# Design review: a minibinder against a gamma-glutamylcyclotransferase family protein

The starting design is a helical minibinder of 67 residues, set against a gamma-glutamylcyclotransferase family protein from Thermodesulfobacteriales.

Target sequence: MPILFVYGTLRRGQPLHGLLRGASLMGEGWVEGFALYDLGDYPAARPWEKGRIWGELYAVPEELLPLLDQVEDEYRRETVLVECSSGAKIPAQMYVYRDPLPESQRLLSERWERSSSS

Starting design: SLEEKIIRILEKALEAFREHPENKKLHETFFEGLIDGAYETGAMTPEVREALRARFKKHGVEKPLPQ

Computed backbone of the complex, before any changes:
């Protein structure tokens, strides 16, 4: 069963989390060497050696991946190494934005939030 | 808007369903999950939710409740 690392709208409490109905939450962790970028209503991950991003890990039915790939056509799904909060390091798949993004859109935070927290 | 993105996602998924009708249960879970999740998080109005449910019911994506 493939493992998917999600950092944006697919996370718990986010608008697209329902796409992962049928998947199993495994935990959370970080991916080194990436930064988040602001696309307005949703984020994008791109390589940036100084950064890291936080997200959640899901065991995903492999039949679901083609549907997610069609939805995320601006992204390519890549294998990354996730440093879990448990201390384990596991390979997982992550959606990486296909095109370069301007530095002005790079977020300082390793965690994306659609709305401000209070 | 995120609501417009969700509508585009559902339209693409409906095309995928037409190409692979053998995956009907997976697609039903996908459509219901997305619509319910977007509504619960406030990303979708009740009016749009009902319109989308009606639209995808015509394509056999949503099952009627048992009598």
């Amino acid at each position: 069963m493939p493992i998917l690392f999600v950092y944006g709208t697919l996370r718990r409490g986010q608008p697209l989390h329902g796409l992962l109905r049928g998947a199993s939450l495994m935990g959370e962790g970080w991916v080194e060497g990436f930064a988040l970028y602001d696309l307005g209503d949703y984020p994008a991950a791109r390589p940036w050696e100084k950064g890291r991003i936080w997200g959640e890990l899901y065991a995903v039915p492999e039949e679901l991946l083609p549907l997610l790939d069609q939805v995320e056509d601006e992204y390519r799904r890549e294998t990354v190494l996730v440093e879990c909060s448990s201390g384990a390091k596991i390979p997982a798949q992550m959606y990486v934005y296909r095109d370069p993004l301007p530095e002005s859109q790079r977020l300082l935070s390793e965690r994306w939030e659609r709305s401000s927290s209070s | 808007s995120l609501e417009e993105k969700i509508i585009r996602i559902l339209e693409k998924a409906l095309e995928a369903f037409r190409e692979h009708p053998e995956n009907k249960k997976l697609h039903e879970t996908f459509f219901e999950g997305l619509i319910d999740g977007a509504y619960e998080t406030g990303a979708m109005t009740p009016e749009v939710r009902e319109a989308l449910r009606a639209r995808f019911k015509k394509h056999g994506v949503e099952k009627p409740l048992p009598q």

All structures and binding outcomes here are computed predictions, and none comes from an experiment.

The binder lays its first two helices across the target. Its I6, I9, L26, F30 and L34 cover a hydrophobic patch formed by target L16, L19, L64, L67 and V71. Around the rim, binder L2 rests against target P15 and D41, while binder K12 and D36 form salt bridges with target D73 and R21, respectively.

## E22S + T29S + A38L

The mutant E22S + T29S + A38L is predicted to be helpful and becomes the best design so far. Binder position 22 has no lasting target contact either way, S29 loosens the contact with target R21, and L38 loses alanine's faint touch on target P15. Meanwhile, binder K5 gains contacts with target V71 and E72. The benefit may be indirect, and no single edit can claim it.

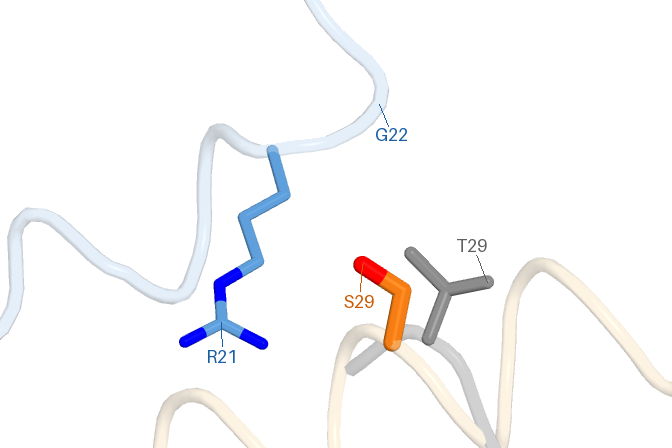
T29S beside target R21 and G22, with the old side chain gray, the new one orange and target residues blue. These views use one predicted model apiece and draw its polar contacts as dashes; a bond that most other predictions lack is treated as absent in the text.

## L34F

L34F is predicted to be very helpful and is carried forward. Both side chains lie against target L19, but the binder shifts: its K5 and I9 now reach target L16, and I9 also meets target L19. Binder I6 leaves target L16, and binder K5 leaves target V71. The larger ring probably reseats the first helix more favorably on the patch.

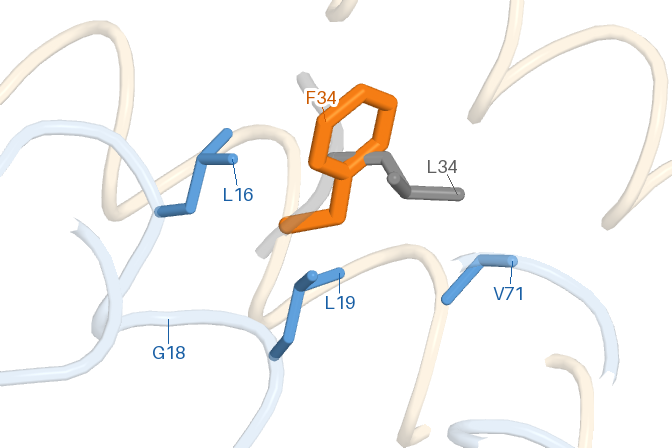
L34F among target L16, G18, L19 and V71.

## K5Y

Predicted to be harmless but no improvement, K5Y is not kept. Tyrosine gives up the salt bridges to target E72 and E74, holds on to target L16 and Y42, and adds contact with target D41 and a hydrogen bond to target T9. The gains and losses seem to cancel.

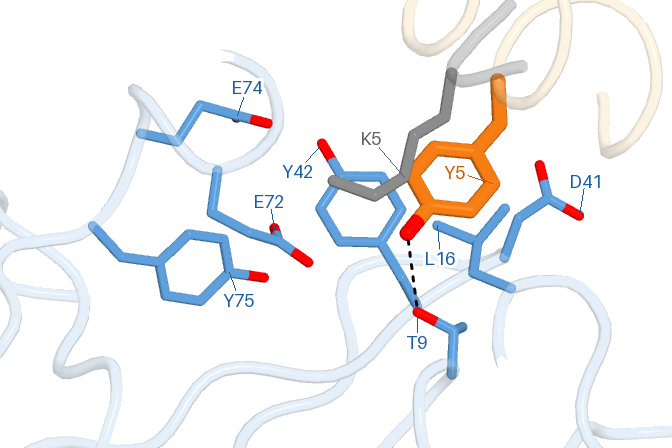
K5Y with target T9, L16, D41, Y42, E72 and E74.

## L38I

L38I is predicted to be very harmful and is dropped. The leucine only grazes target P15 and L16, yet the mutant cannot be placed reliably on the target. Such light contacts do not explain the loss, though isoleucine's branch near the backbone may disturb the binder's own helix packing.

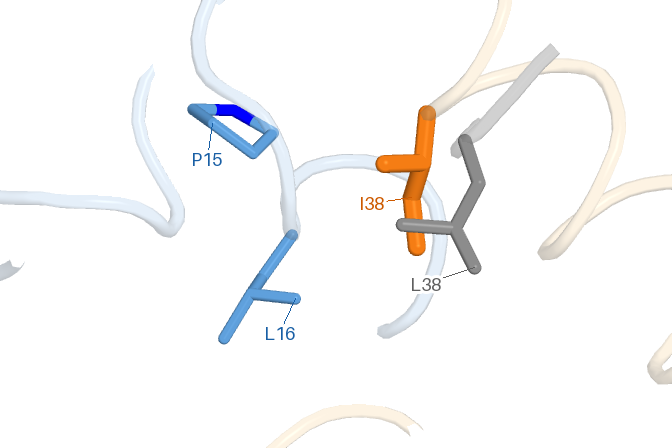
L38I near target P15 and L16.

## L26Y

The prediction for L26Y is harmful, so leucine stays. Tyrosine keeps the contacts with target E63 and L67 and adds target L64. Elsewhere, however, binder F30 parts from target V71, and binder K5 from target E74. Extra bulk at this edge may push other parts of the interface out of place.

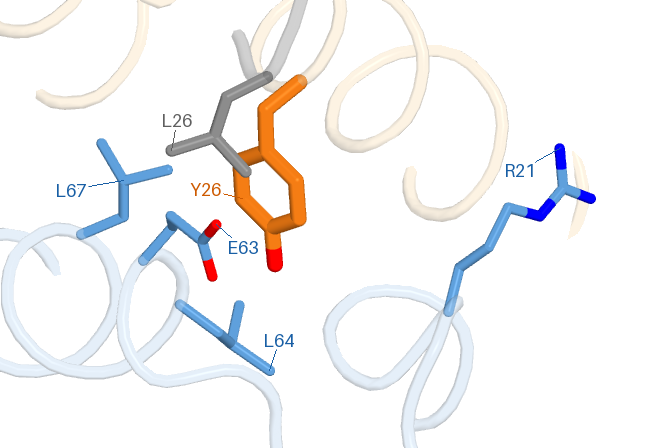
L26Y with target R21, E63, L64 and L67.

## L2F

L2F is predicted to be harmful and is set aside. The ring retains leucine's contacts with target P15 and D41 and also reaches target R114, but binder K5 loses target L16 and binder I9 loses target L19. Both lost contacts arrived with L34F, which suggests that the favorable seating is partly undone.

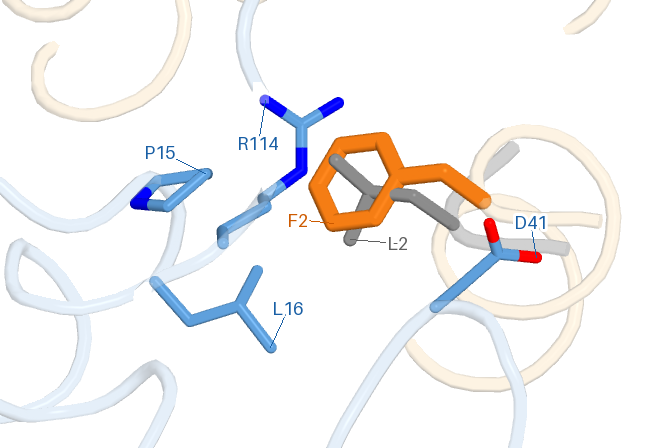
L2F beside target P15, L16, D41 and R114.

## F30V + D36E

Together, F30V + D36E are predicted to be very harmful, and neither is kept. Beforehand, binder F30 spans target L19, L64, L67 and V71, and binder D36 pairs with target R21. Afterward, no dependable binding arrangement emerges. Valine is probably too small to fill the ring's place, whereas glutamate preserves the charge, but this mutant does not separate the two.

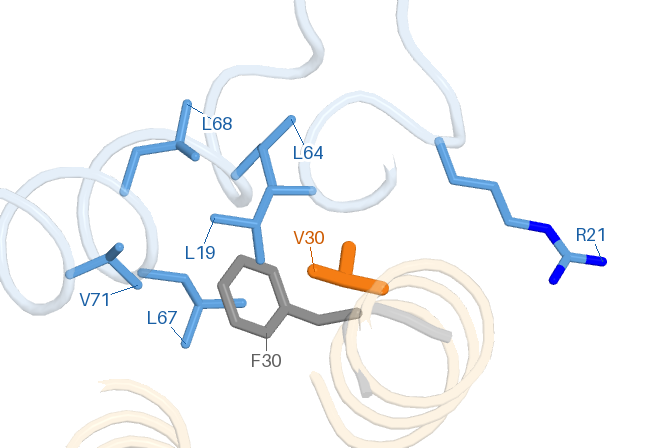
F30V among target L19, L64, L67, L68 and V71.

## L2Y + G33N + D36W

The combination L2Y + G33N + D36W is predicted to be very harmful and is discarded. The binder's placement becomes uncertain, so only the old contacts offer clues. Binder G33 lies close to target G18, L19 and R21, where asparagine may not fit. Tryptophan cannot make the salt bridge to target R21, and tyrosine adds bulk near target P15. Any of these could contribute.

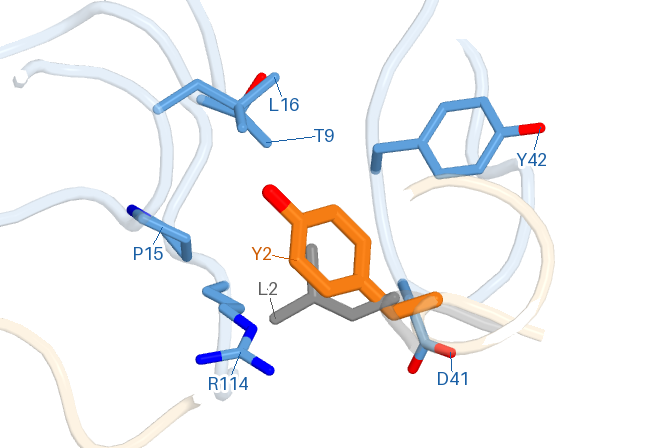
L2Y with target P15, L16, D41, Y42 and R114.

## A43G

A43G comes out as harmful in the prediction, and alanine remains. Without its methyl group, this binder loop residue loses contact with target P15, and binder L2 loses its backbone hydrogen bond to target D41. A more flexible loop may loosen this end of the interface.

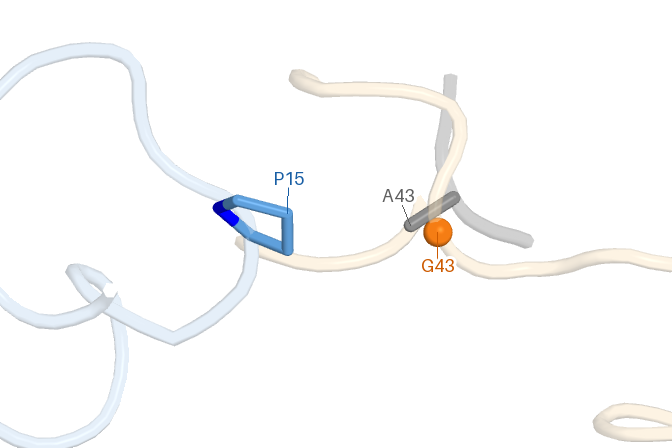
A43G next to target P15.

## H59F

H59F is predicted to be helpful and joins the best design so far. This position in the binder's third helix makes no lasting target contact before or after, and binder H27 slips from target L67. The contacts do not account for the gain; better packing within the binder is one possibility.

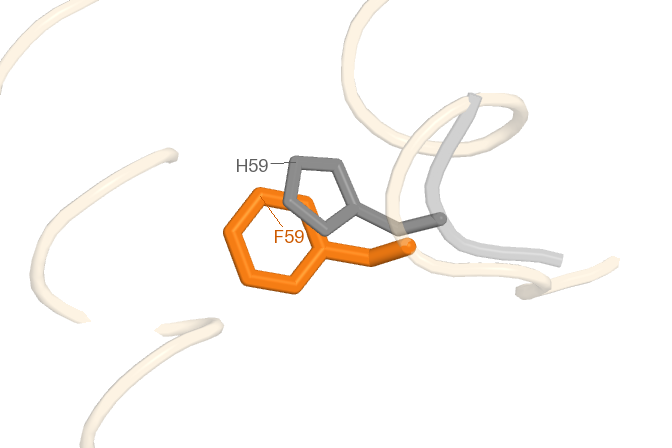
H59F, with no target residue near enough to draw.

## K5S + D36K

K5S + D36K is predicted to be very harmful and goes no further. Serine merely brushes target D41 and Y42, giving up lysine's packing and its salt bridges to target E72 and E74. Binder K36 puts a positive charge beside target R21, where aspartate supplied a negative one. Both changes look costly, though their shares are unknown.

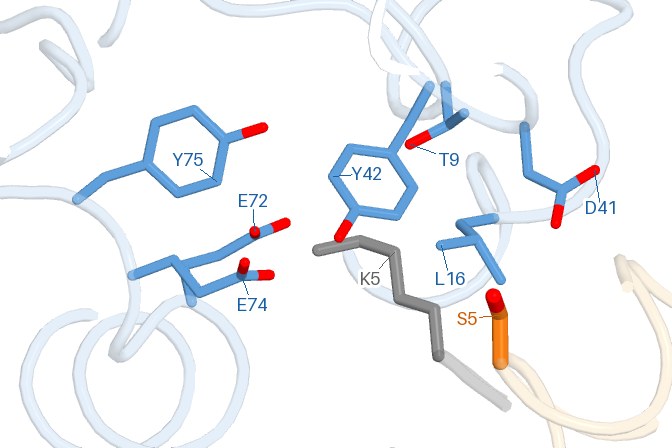
K5S with target L16, D41, Y42, E72 and E74.

## A16Q + F17Y

Predicted to be harmful, A16Q + F17Y leaves the best design so far unchanged. Binder Q16 gains a hydrogen bond to target Q70, but binder K12 loses its own hold on that residue. Binder Y17 also gives up phenylalanine's contact with target L67. The new polar contact apparently fails to repay these losses.

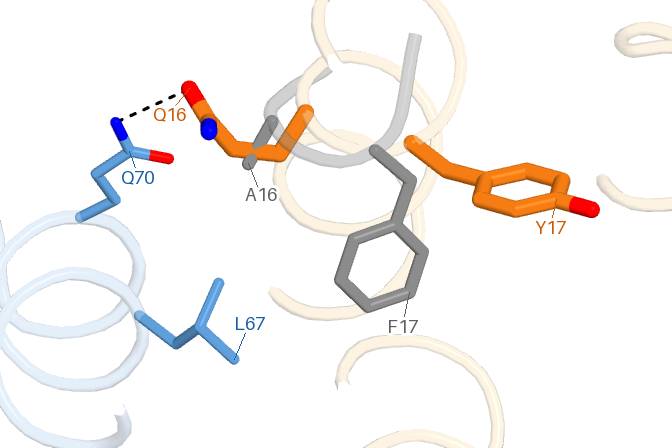
A16Q + F17Y beside target L67 and Q70.

## I9Y

I9Y is predicted to be very harmful, so isoleucine is retained. Isoleucine nestles among target L16, L19 and V71. Tyrosine loses target L19 and forms a hydrogen bond with target E72, while binder K5 loses both target E72 and L16. The long, polar-tipped ring seems to fit poorly here and to displace its neighbor.

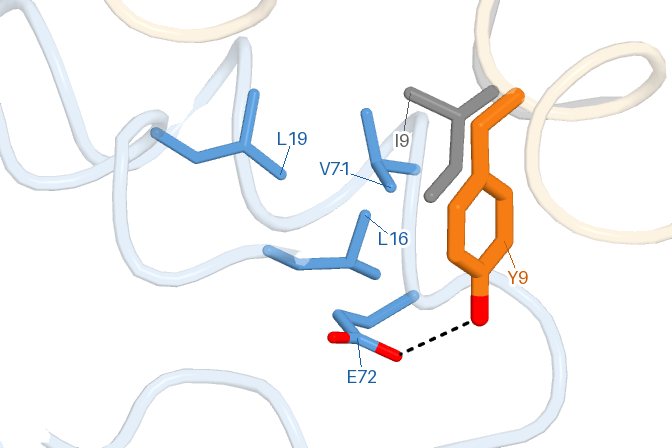
I9Y among target L16, L19, V71 and E72.

## E15S

The E15S mutant is predicted to be harmful and is not adopted. The glutamate has only a glancing contact with target Q70, which serine lacks. Polar contacts rearrange elsewhere, including loss of the salt bridge between binder E32 and target R21. The cause is unclear, although serine's weaker preference for helices may play a part.

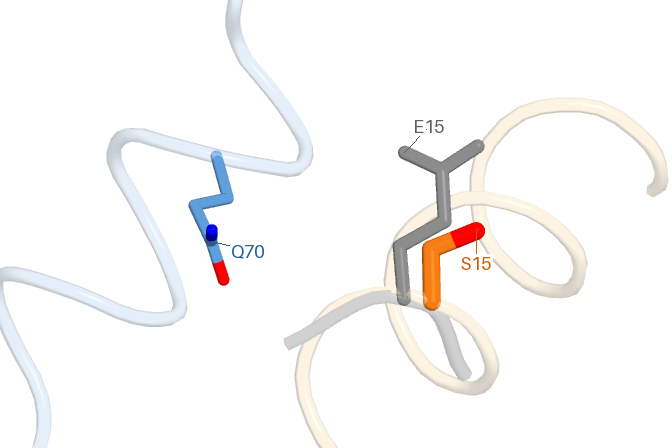
E15S near target Q70.

## H27F + S29T

H27F + S29T is predicted to be helpful, and both edits are carried forward. Binder F27 settles against target L67, which histidine only skimmed. Restoring the original threonine at binder position 29 firms up contact with target R21, and binder D36 now leans on that arginine too. Added nonpolar surface plausibly helps at both sites, but the credit belongs to the pair.

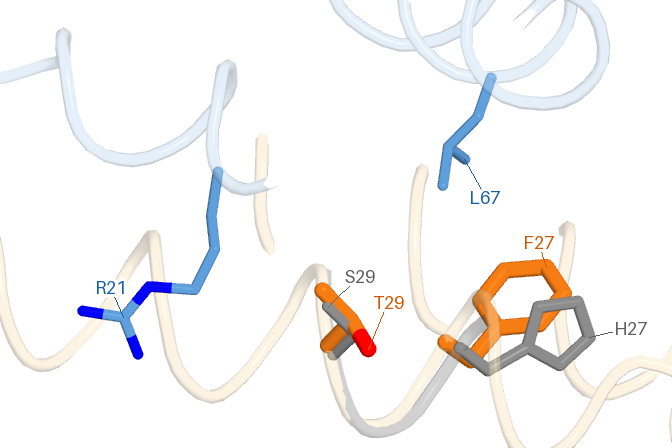
H27F + S29T with target R21 and L67.

## K12R + D36E + K63F

K12R + D36E + K63F is predicted to be harmless, with no real gain, and is not kept. Binder R12 preserves the salt bridge to target D73 and adds a hydrogen bond to the backbone of target Q70. Binder E36 still pairs with target R21, and binder position 63 stays out of steady contact. Tolerance of D36E here points to F30V as the likelier cause of that earlier loss.

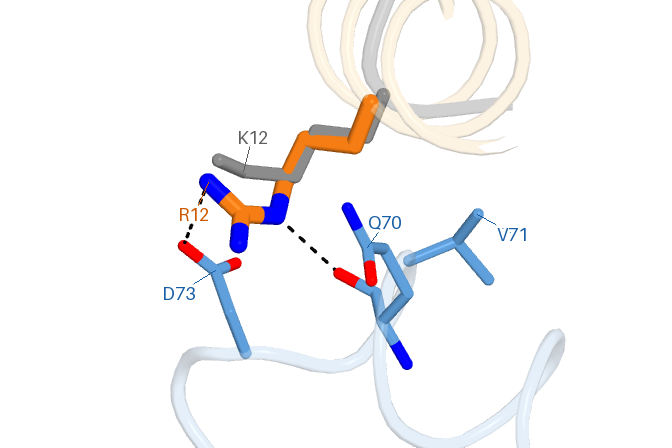
K12R beside target Q70, V71 and D73.

## The final design: E22S + H27F + L34F + A38L + H59F

The best design overall comes from the H27F + S29T mutant and is predicted to bind far better than the start, with a confidently modelled interface.

Final sequence: SLEEKIIRILEKALEAFREHPSNKKLFETFFEGFIDGLYETGAMTPEVREALRARFKKFGVEKPLPQ

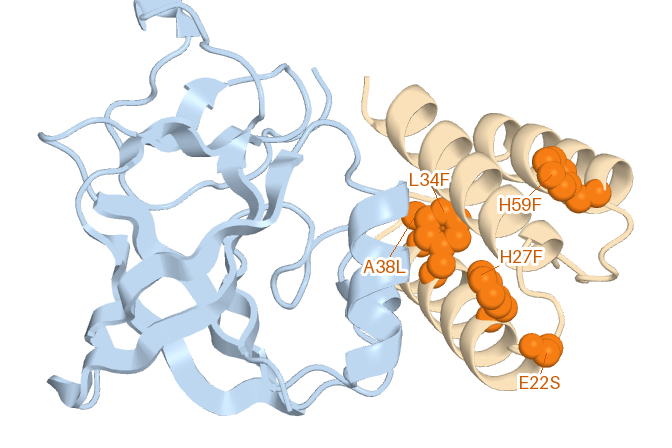
The whole final complex, with the target pale blue, the binder pale orange and side chains that differ from the start as orange spheres.

## What this target wants from a binder

The predictions favor closely fitted hydrophobic side chains over target L16, L19, L64, L67 and V71. Binder I9, F30 and F34 carry this center, with L34F the clearest single gain, and F27 extends it. Leucine is preferred to the aromatics tried at binder positions 2 and 26, even when a ring adds local contact.

At the rim, the predictions favor complementary charge: an acid at binder position 36 for target R21, and lysine or arginine at binder position 12 for target D73. Binder position 5 appears to need a side chain long enough to reach target L16 and Y42, and lysine or tyrosine serves. Residues with little target contact also matter, with binder E15, L38, A43 and F59 each preferred to the alternative compared directly.

In the binder, the predictions argue against tyrosine at position 9 and isoleucine at 38. Less certainly, because these edits came in combinations, they disfavor shrinking positions 5 or 30, enlarging G33, and placing a positive charge or bulky ring opposite target R21.